# Designing a minibinder against a Poribacteria mRNA interferase

A glutamate sits on a helix near the C-terminus of mRNA interferase from Poribacteria bacterium, with aspartates just before it and alanines and a valine just beyond. This helix and the nearby loops and strands formed the site for a 63-residue helical minibinder. All structures and effects here came from computational prediction, and real binding may differ.

Target sequence: MSPKIPNPRRGEVWDINFDPTIGTEIKKTRPAVVLNINSIRHLKIRLVAPITSWNNQYSNKIWVVEIKPDAANGLSHVSGVDTMQMKGVDTTRFLNKRGRLKATDMDEINAAIVAIIDFV

Starting binder: MSLEEALLELYRESGNPRVLQLLRMFREAKREGPGGRLSPREQRYFRRMYMVFRRIYERRRAQ

Predicted structure:
């Protein structure tokens, strides 16, 4: 039986291997959400934002989006999507799918990205 | 209604902490600007972001 080849879609939450990295870049295997539009999924790259445990100090950071865990998204605790750490990663870095964020969460993530890229 | 008042109103209605952060950014930009004013580019940015967060709030209410 052949292994499944990852074809991650926008809004999905996956465990991603970020190593090797340098400096303050995110490291190790961490959950992340896929951000790119699905019409370019023929590419071997995905734009993702990492998901970390929520910290109350993030509530004043416009680029961190709070996500409450639910059965659909596969998160186990209140988390933050860090859009300042968004990056393009090769599809071979995708390990396990955890689930999918709801549309309202994706709306908030879009707003966070728009805020930090100086969209006018 | 001024953009500052609109941002404050949206925060009061939505409770969205990122709208409060946007309001703080707005106030800081005004304070740092010549004559306590935003540049035309800054005005466009904050108006755009107000509309983005207003739409998110309105979508949540409709559900």
């Amino acid at each position: 039986m052949s292994p499944k080849i990852p074809n991650p879609r926008r809004g999905e939450v996956w465990d991603i291997n970020f190593d090797p990295t340098i400096g303050t870049e995110i490291k190790k295997t961490r959950p992340a959400v896929v951000l790119n539009i699905n019409s370019i999924r023929h590419l071997k790259i995905r734009l993702v934002a990492p998901i970390t445990s929520w910290n109350n100090q993030y509530s004043n950071k416009i680029w961190v989006v709070e996500i409450k865990p639910d059965a659909a998204n596969g998160l186990s605790h209140v988390s933050g999507v860090d859009t300042m750490q968004m990056k393009g990663v090769d599809t071979t870095r995708f390990l396990n799918k955890r689930g999918r964020l709801k549309a309202t969460d994706m709306d908030e993530i879009n707003a966070a990205i728009v805020a930090i890229i100086d969209f006018v | 209604m001024s953009l500052e008042e609109a941002l404050l109103e949206l925060y009061r209605e939505s409770g969205n902490p990122r709208v409060l952060q946007l309001l703080r950014m707005f106030r800081e930009a005004k304070r740092e600007g010549p004559g306590g004013r935003l540049s035309p580019r800054e005005q466009r940015y904050f108006r755009r972001m107000y509309m983005v967060f207003r739409r998110i709030y309105e979508r949540r209410r409709a559900q």

Each round edited the incumbent, the best design up to that point, and was compared with it. The starting binder could not be placed on the target with confidence.

## The third helix and its neighbours

Round 1 tried I56L in the binder's third helix, and predicted affinity was essentially unchanged. Leucine kept the size and hydrophobicity of isoleucine while moving its branch point. Neither version docked reliably, and the starting design stayed.

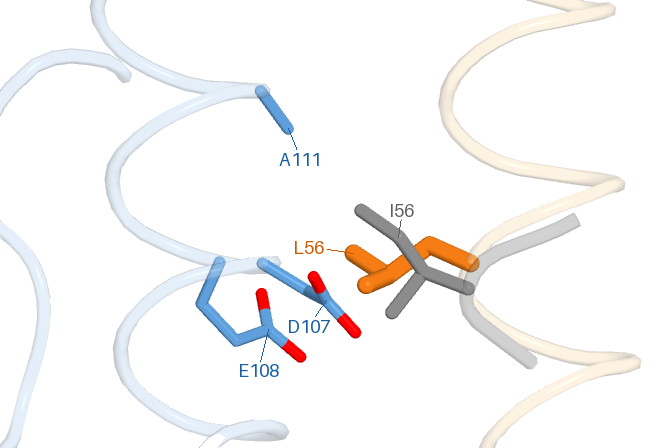
I56L near target Asp107, Glu108 and Ala111, with the old side chain gray, the new one orange and target residues blue. Throughout, dashed lines are the polar contacts of just the one model drawn; some don't hold up in repeat predictions, and the text doesn't count them.

In round 2, Q63E at the binder's C-terminus had a neutral predicted effect and was not kept. An amide became a negatively charged carboxylate, but the binding mode remained too uncertain to identify a partner for it.

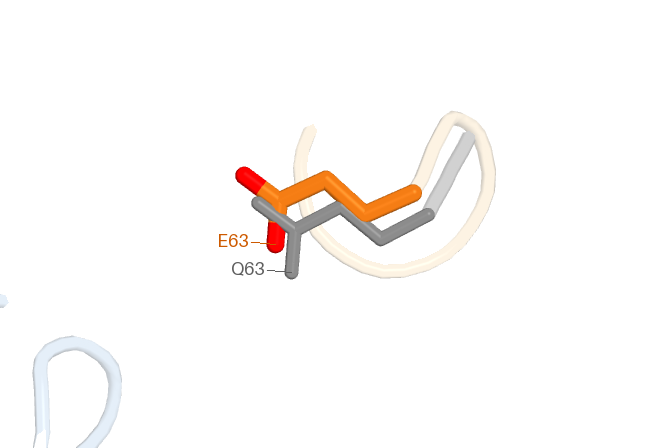
Q63E, with the old binder laid onto the new pose and no target residue close enough to draw.

Round 3 combined R18N in the second helix with Y45K in the third, and predicted affinity fell. The pair removed a positive charge from one helix and put one in place of an aromatic ring on the other. Without a trustworthy pose before or after, contacts could not explain the loss.

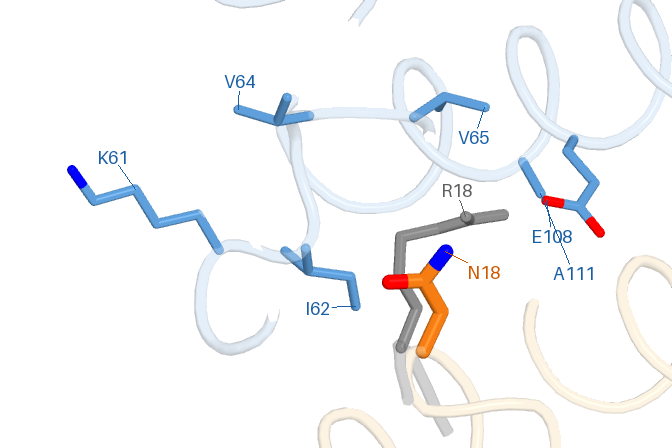
R18N near target Ile62, Val64, Val65 and Glu108.

Round 4 paired N16R with M49L, and the predicted effect was positive. A well-defined complex now emerged. Binder Arg16, in the loop before the second helix, formed a salt bridge with target Glu108, while binder Leu49 rested against target Val114 and Ala115. Both were sensible matches, charge to opposite charge and aliphatic to aliphatic, though their contributions could not be separated. This design became the incumbent.

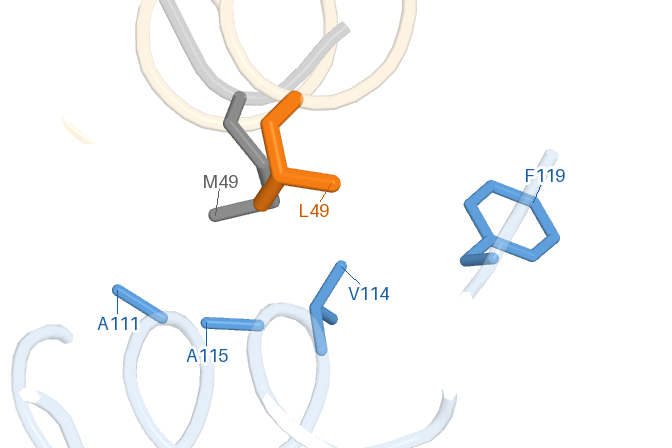
M49L beside target Ala111, Val114, Ala115 and Phe119.

## The loops flanking the target's helix

With Q21A in round 5, predicted affinity fell. Gln21, on the binder's second helix, had hydrogen-bonded to the backbone of target Ser59 and lain against Ile62. Alanine kept only the Ile62 contact, and binder Arg48 also lost touch with target Val120. The missing hydrogen bond may have mattered in this particular pose. The edit was dropped.

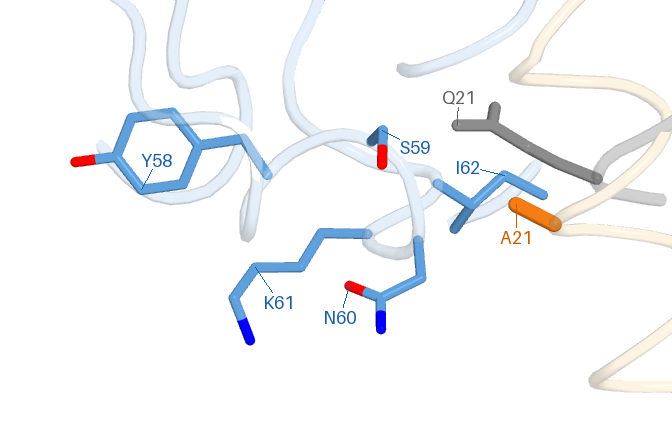
Q21A beside target Ser59, Asn60 and Ile62.

Round 6 made Y45K and V52M in the third helix, and predicted affinity rose. Binder Tyr45 had leaned on target Asp118 and hydrogen-bonded to the backbone of Ala115; lysine exchanged that bond for a salt bridge with Asp118. Binder Val52 had touched target Val114 and Phe119, whereas the longer methionine lay along Asn110, Ala111 and Val114.

Elsewhere, binder Pro17, Gln21 and Arg41 gained contacts with target Ser59, Asn60 and the Asp118 backbone, respectively, while binder Arg18 lost some of its own. Both edits were carried forward. Y45K had now appeared in a losing pair and a winning one, so its individual worth remained unknown.

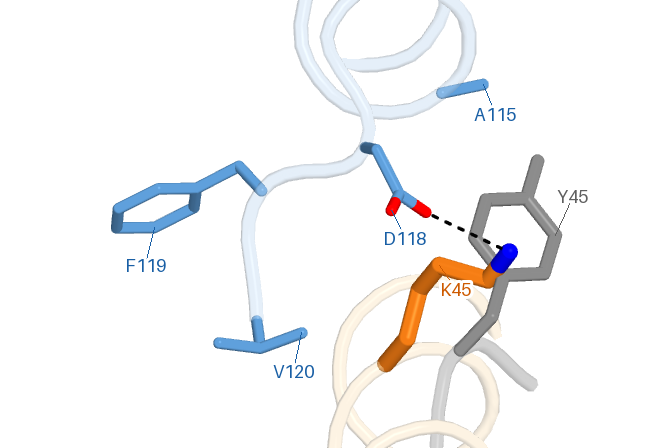
Y45K near target Ala115, Asp118, Phe119 and Val120.

## Around Glu108 and Ile62

For R18W with L49M in round 7, the predicted effect was strongly negative. Binder Arg18 had made a salt bridge with target Glu108 and hydrogen bonds to the backbone of Ile62 and Glu108, and binder Leu49 had covered target Val114 and Ala115. The variant no longer docked convincingly. A bulky indole may have fitted poorly in the polar surroundings of position 18, but the return to methionine could also have contributed.

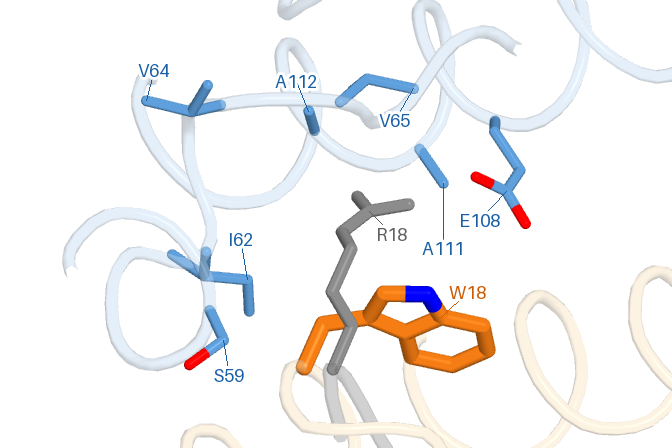
R18W among target Ile62, Val64, Val65 and Glu108.

Round 8 revisited Q63E, and predicted affinity rose. Binder Gln63 had held no steady contact, whereas glutamate just reached target Lys102 and Thr104. Attraction to the lysine was a plausible reason, although the contact was marginal. The edit was kept. Its neutral showing in round 2 suggested that a peripheral charge could help only once the rest of the binder was seated.

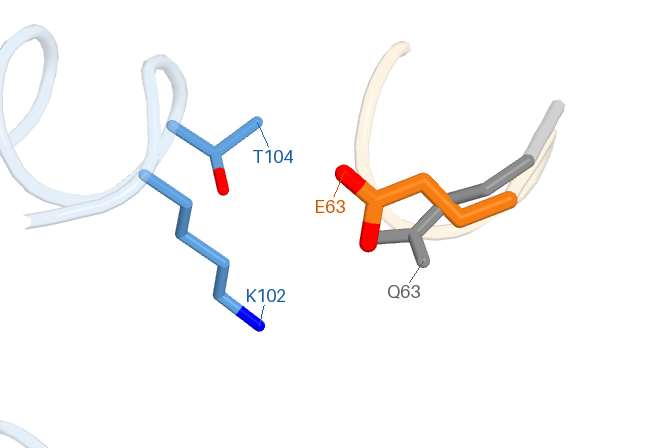
Q63E near target Lys102 and Thr104.

Predicted affinity fell sharply with L22R in round 9. Leu22, on the binder's second helix, had only grazed target Ile62, yet arginine left the complex without a dependable pose. So light a contact hardly explained the loss. The leucine may have supported the binder's own fold, or a long, charged side chain may have been hard to accommodate there.

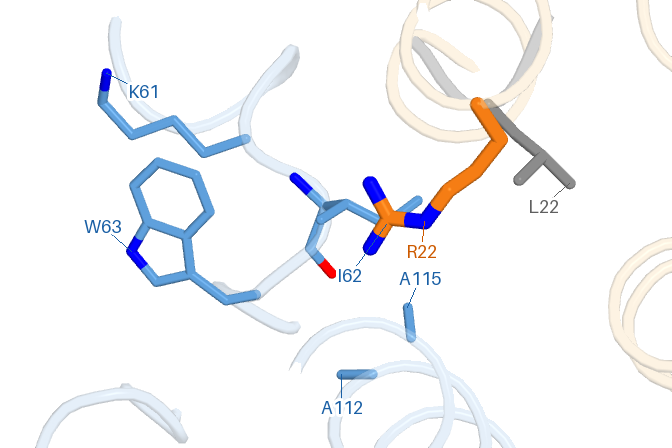
L22R laid onto the earlier design's pose, near target Lys61, Ile62, Trp63 and Ala115.

## Along the target's helix and tail

Round 10 introduced L49W and I56V, with a negative predicted effect. Unlike leucine, binder Trp49 missed target Val114; it met Ala115 and Asp118 and hydrogen-bonded to the Phe119 backbone. Binder Val56 retained isoleucine's contacts with target Asp107 and Glu108.

Binder Lys45, Arg60 and Glu63 gained contacts, but Gln21 and Met25 lost theirs with target Asn60 and Ile62, and binder Arg41 lost its bond to the target's Asp118 backbone. The large ring may have shifted the binder, though the smaller valine could not be cleared of blame. Neither edit was kept.

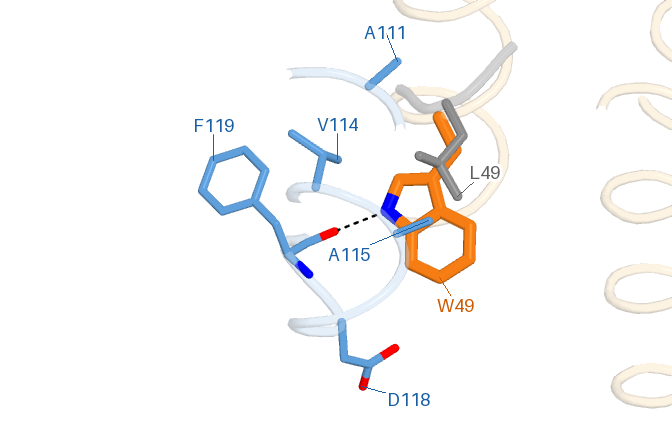
L49W against target Val114, Ala115, Asp118 and Phe119.

Round 11 brought S2T, A6K, Q21A and F53Y together, and the predicted effect was positive. Binder positions 2 and 6, near the N-terminus, had no lasting target contact before or after. Binder Ala21 touched target Asn60 just as glutamine had. The Ser59 hydrogen bond was already absent, which may explain why Q21A was acceptable here after failing in round 5.

In the third helix, binder Phe53 had contacted target Ile62 and Ala111, and tyrosine kept only Ala111. Binder Arg18 regained target Val65, and binder Arg60 hydrogen-bonded to the target's Thr104 backbone. No single edit could be credited, and all four entered the incumbent.

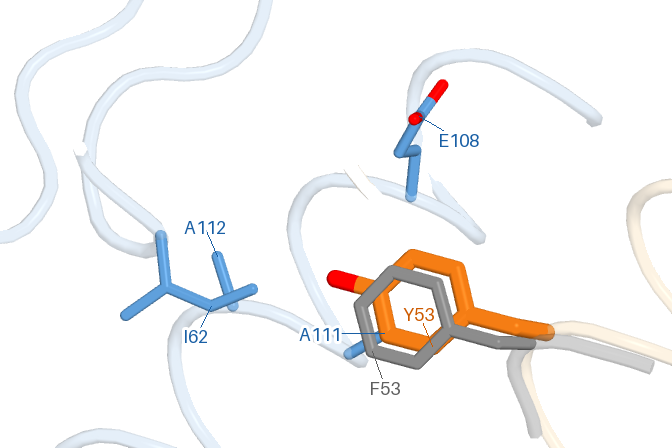
F53Y near target Ile62, Glu108, Ala111 and Ala112.

R48Y, in round 12, lowered predicted affinity. Arg48, on the binder's third helix, had run alongside target Phe119 and Val120 and hydrogen-bonded to the Val120 backbone. Tyrosine touched Val114 and Phe119 but lost Val120 entirely. A flexible, positive side chain probably suited the end of the target's chain better, so arginine stayed.

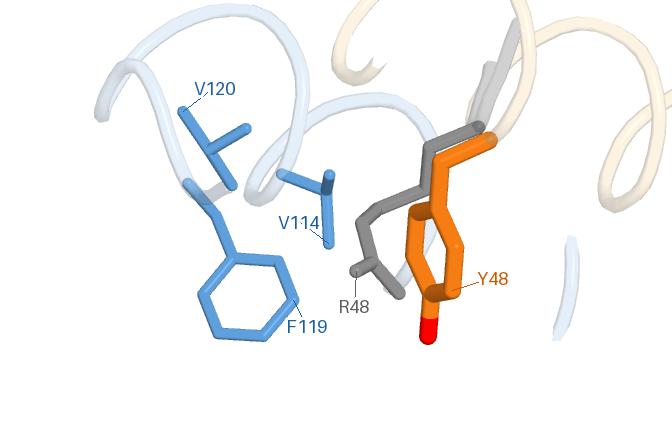
R48Y beside target Val114, Phe119 and Val120.

## The central face of the binder

In round 13, R18S raised predicted affinity greatly. Binder Arg18 had bonded to the backbone of target Ile62 and Val64, touched Val65 and formed a salt bridge with Glu108. Serine simply nestled against Glu108 and hydrogen-bonded to it. Binder Arg16 gained a salt bridge and a backbone hydrogen bond with target Glu66, while approaching the like-charged Lys68. Binder Arg44, Lys45 and Met52 each shed some contact.

A compact hydroxyl may have satisfied Glu108 without crowding the site, a reading compatible with the losses that accompanied the larger asparagine and tryptophan. Ser18 was carried forward.

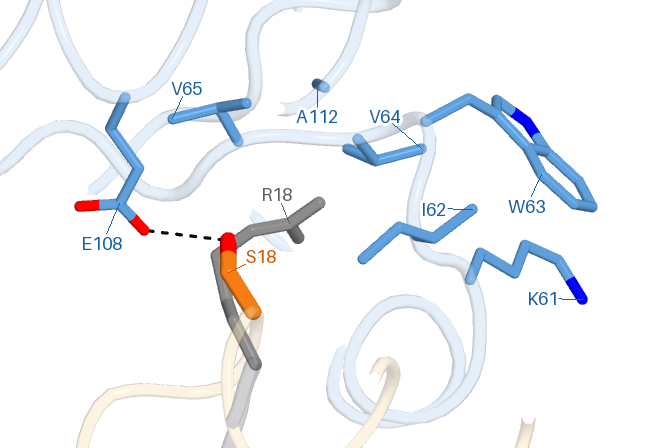
R18S near target Ile62, Val64, Val65 and Glu108.

Round 14 combined A21F and L22V, and predicted affinity fell steeply. Binder Phe21 met target Asn60 and Ile62 as alanine had, and binder Val22 brushed Ile62 as leucine had. Binder Arg16 lost its links to target Glu66, while binder Met52 regained target Asn110. The local contacts explained little. Either the ring's bulk or valine's weaker helix propensity might have disturbed the second helix.

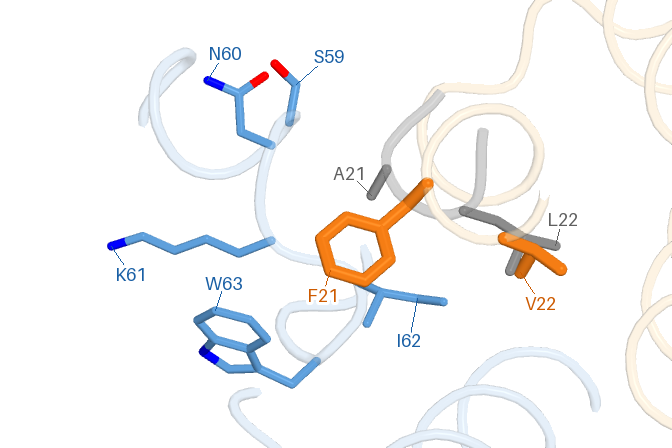
A21F and L22V beside target Asn60, Lys61, Ile62 and Trp63.

The predicted effect of R16G in round 15 was negligible. Glycine gave up the binder loop's salt bridges to target Glu66 and Glu108 and its bond to the Glu66 backbone, but also removed the positive charge near Lys68. Relief of that repulsion may have offset the losses, or these salt bridges may have been worth little. Arg16 stayed, although its Glu66 contacts now seemed an unlikely explanation for rounds 13 and 14.

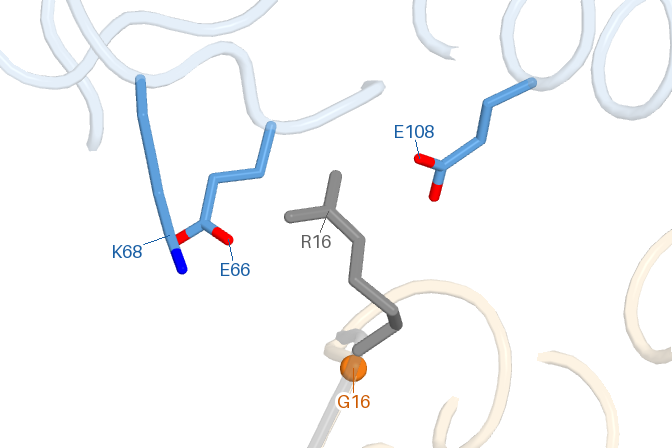
R16G near target Glu66, Lys68 and Glu108.

Round 16 tested Y53A, whose predicted effect was strongly negative. In the incumbent, binder Tyr53 lay across target Glu108 and Ala111; with alanine, no reliable pose remained. The ring probably filled space over the target's helix that a methyl group could not. Since phenylalanine had also supported docking, bulk seemed more clearly necessary than the hydroxyl.

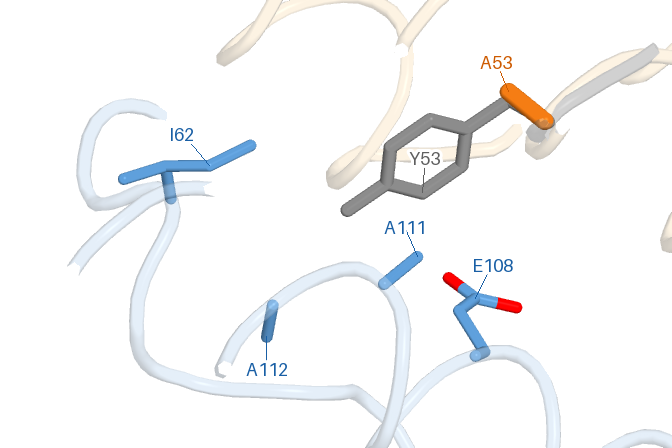
Y53A laid onto the earlier design's pose, near target Ile62, Glu108, Ala111 and Ala112.

With S18G in round 17, predicted affinity fell a long way. Binder Gly18 lost serine's packing and hydrogen bond with target Glu108 and made only faint contact with Ile62. The binder's Arg16, Arg60 and Glu63 also lost polar links to target Glu66, Thr104 and Lys102, respectively. Smallness alone was therefore insufficient. The hydroxyl probably mattered, and glycine may also have loosened the helix.

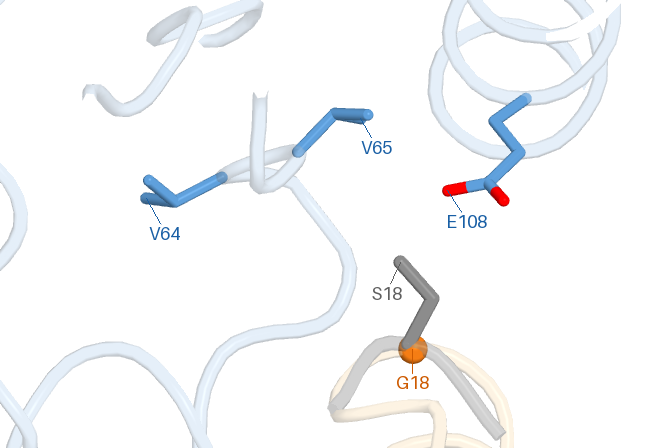
S18G near target Val64, Val65 and Glu108.

## What the target favored

The best design was the one from round 13, with a confidently modelled interface and a predicted affinity far above that of the start.

Final binder: MTLEEKLLELYRESGRPSVLALLRMFREAKREGPGGRLSPREQRKFRRLYMMYRRIYERRRAE

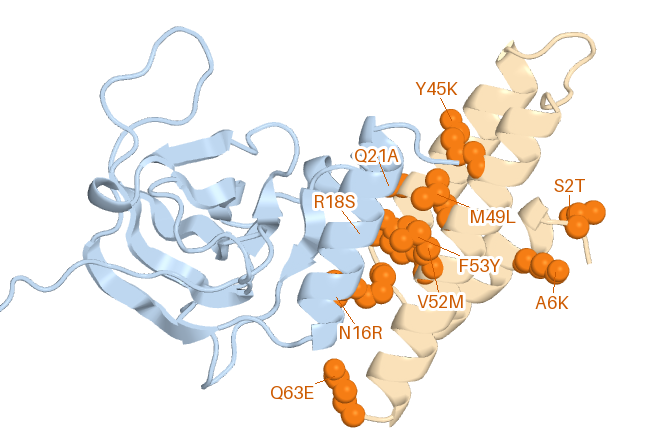
The whole final complex, with the target pale blue, the binder pale orange and side chains that differ from the start as orange spheres.

The predictions favored an interface centered on target Glu108, with a small hydrogen-bonding serine at binder position 18 and an aromatic ring at 53 covering Glu108 and Ala111. Medium-sized hydrophobic residues at binder positions 49, 52 and 56 lined the rest of that helix, though the case for each rested on combined edits. Facing the target's Ile62 loop, the best design held alanine at 21 and leucine at 22.

Around this center, the predictions favored complementary charges: binder Arg41 and Lys45 at target Asp118, Arg48 along the target's tail, Arg59 and Arg60 at the acidic stretch from Asp105 to Glu108, and Glu63 near target Lys102. Of these, only positions 48 and 63 were tested alone. Binder Arg16 appeared dispensable despite its salt bridges.

The predictions argued against glycine or a return to arginine at 18, arginine at 22, tyrosine at 48 and alanine at 53. Less certainly, because other edits accompanied them, they disfavored large rings at 18, 21 and 49.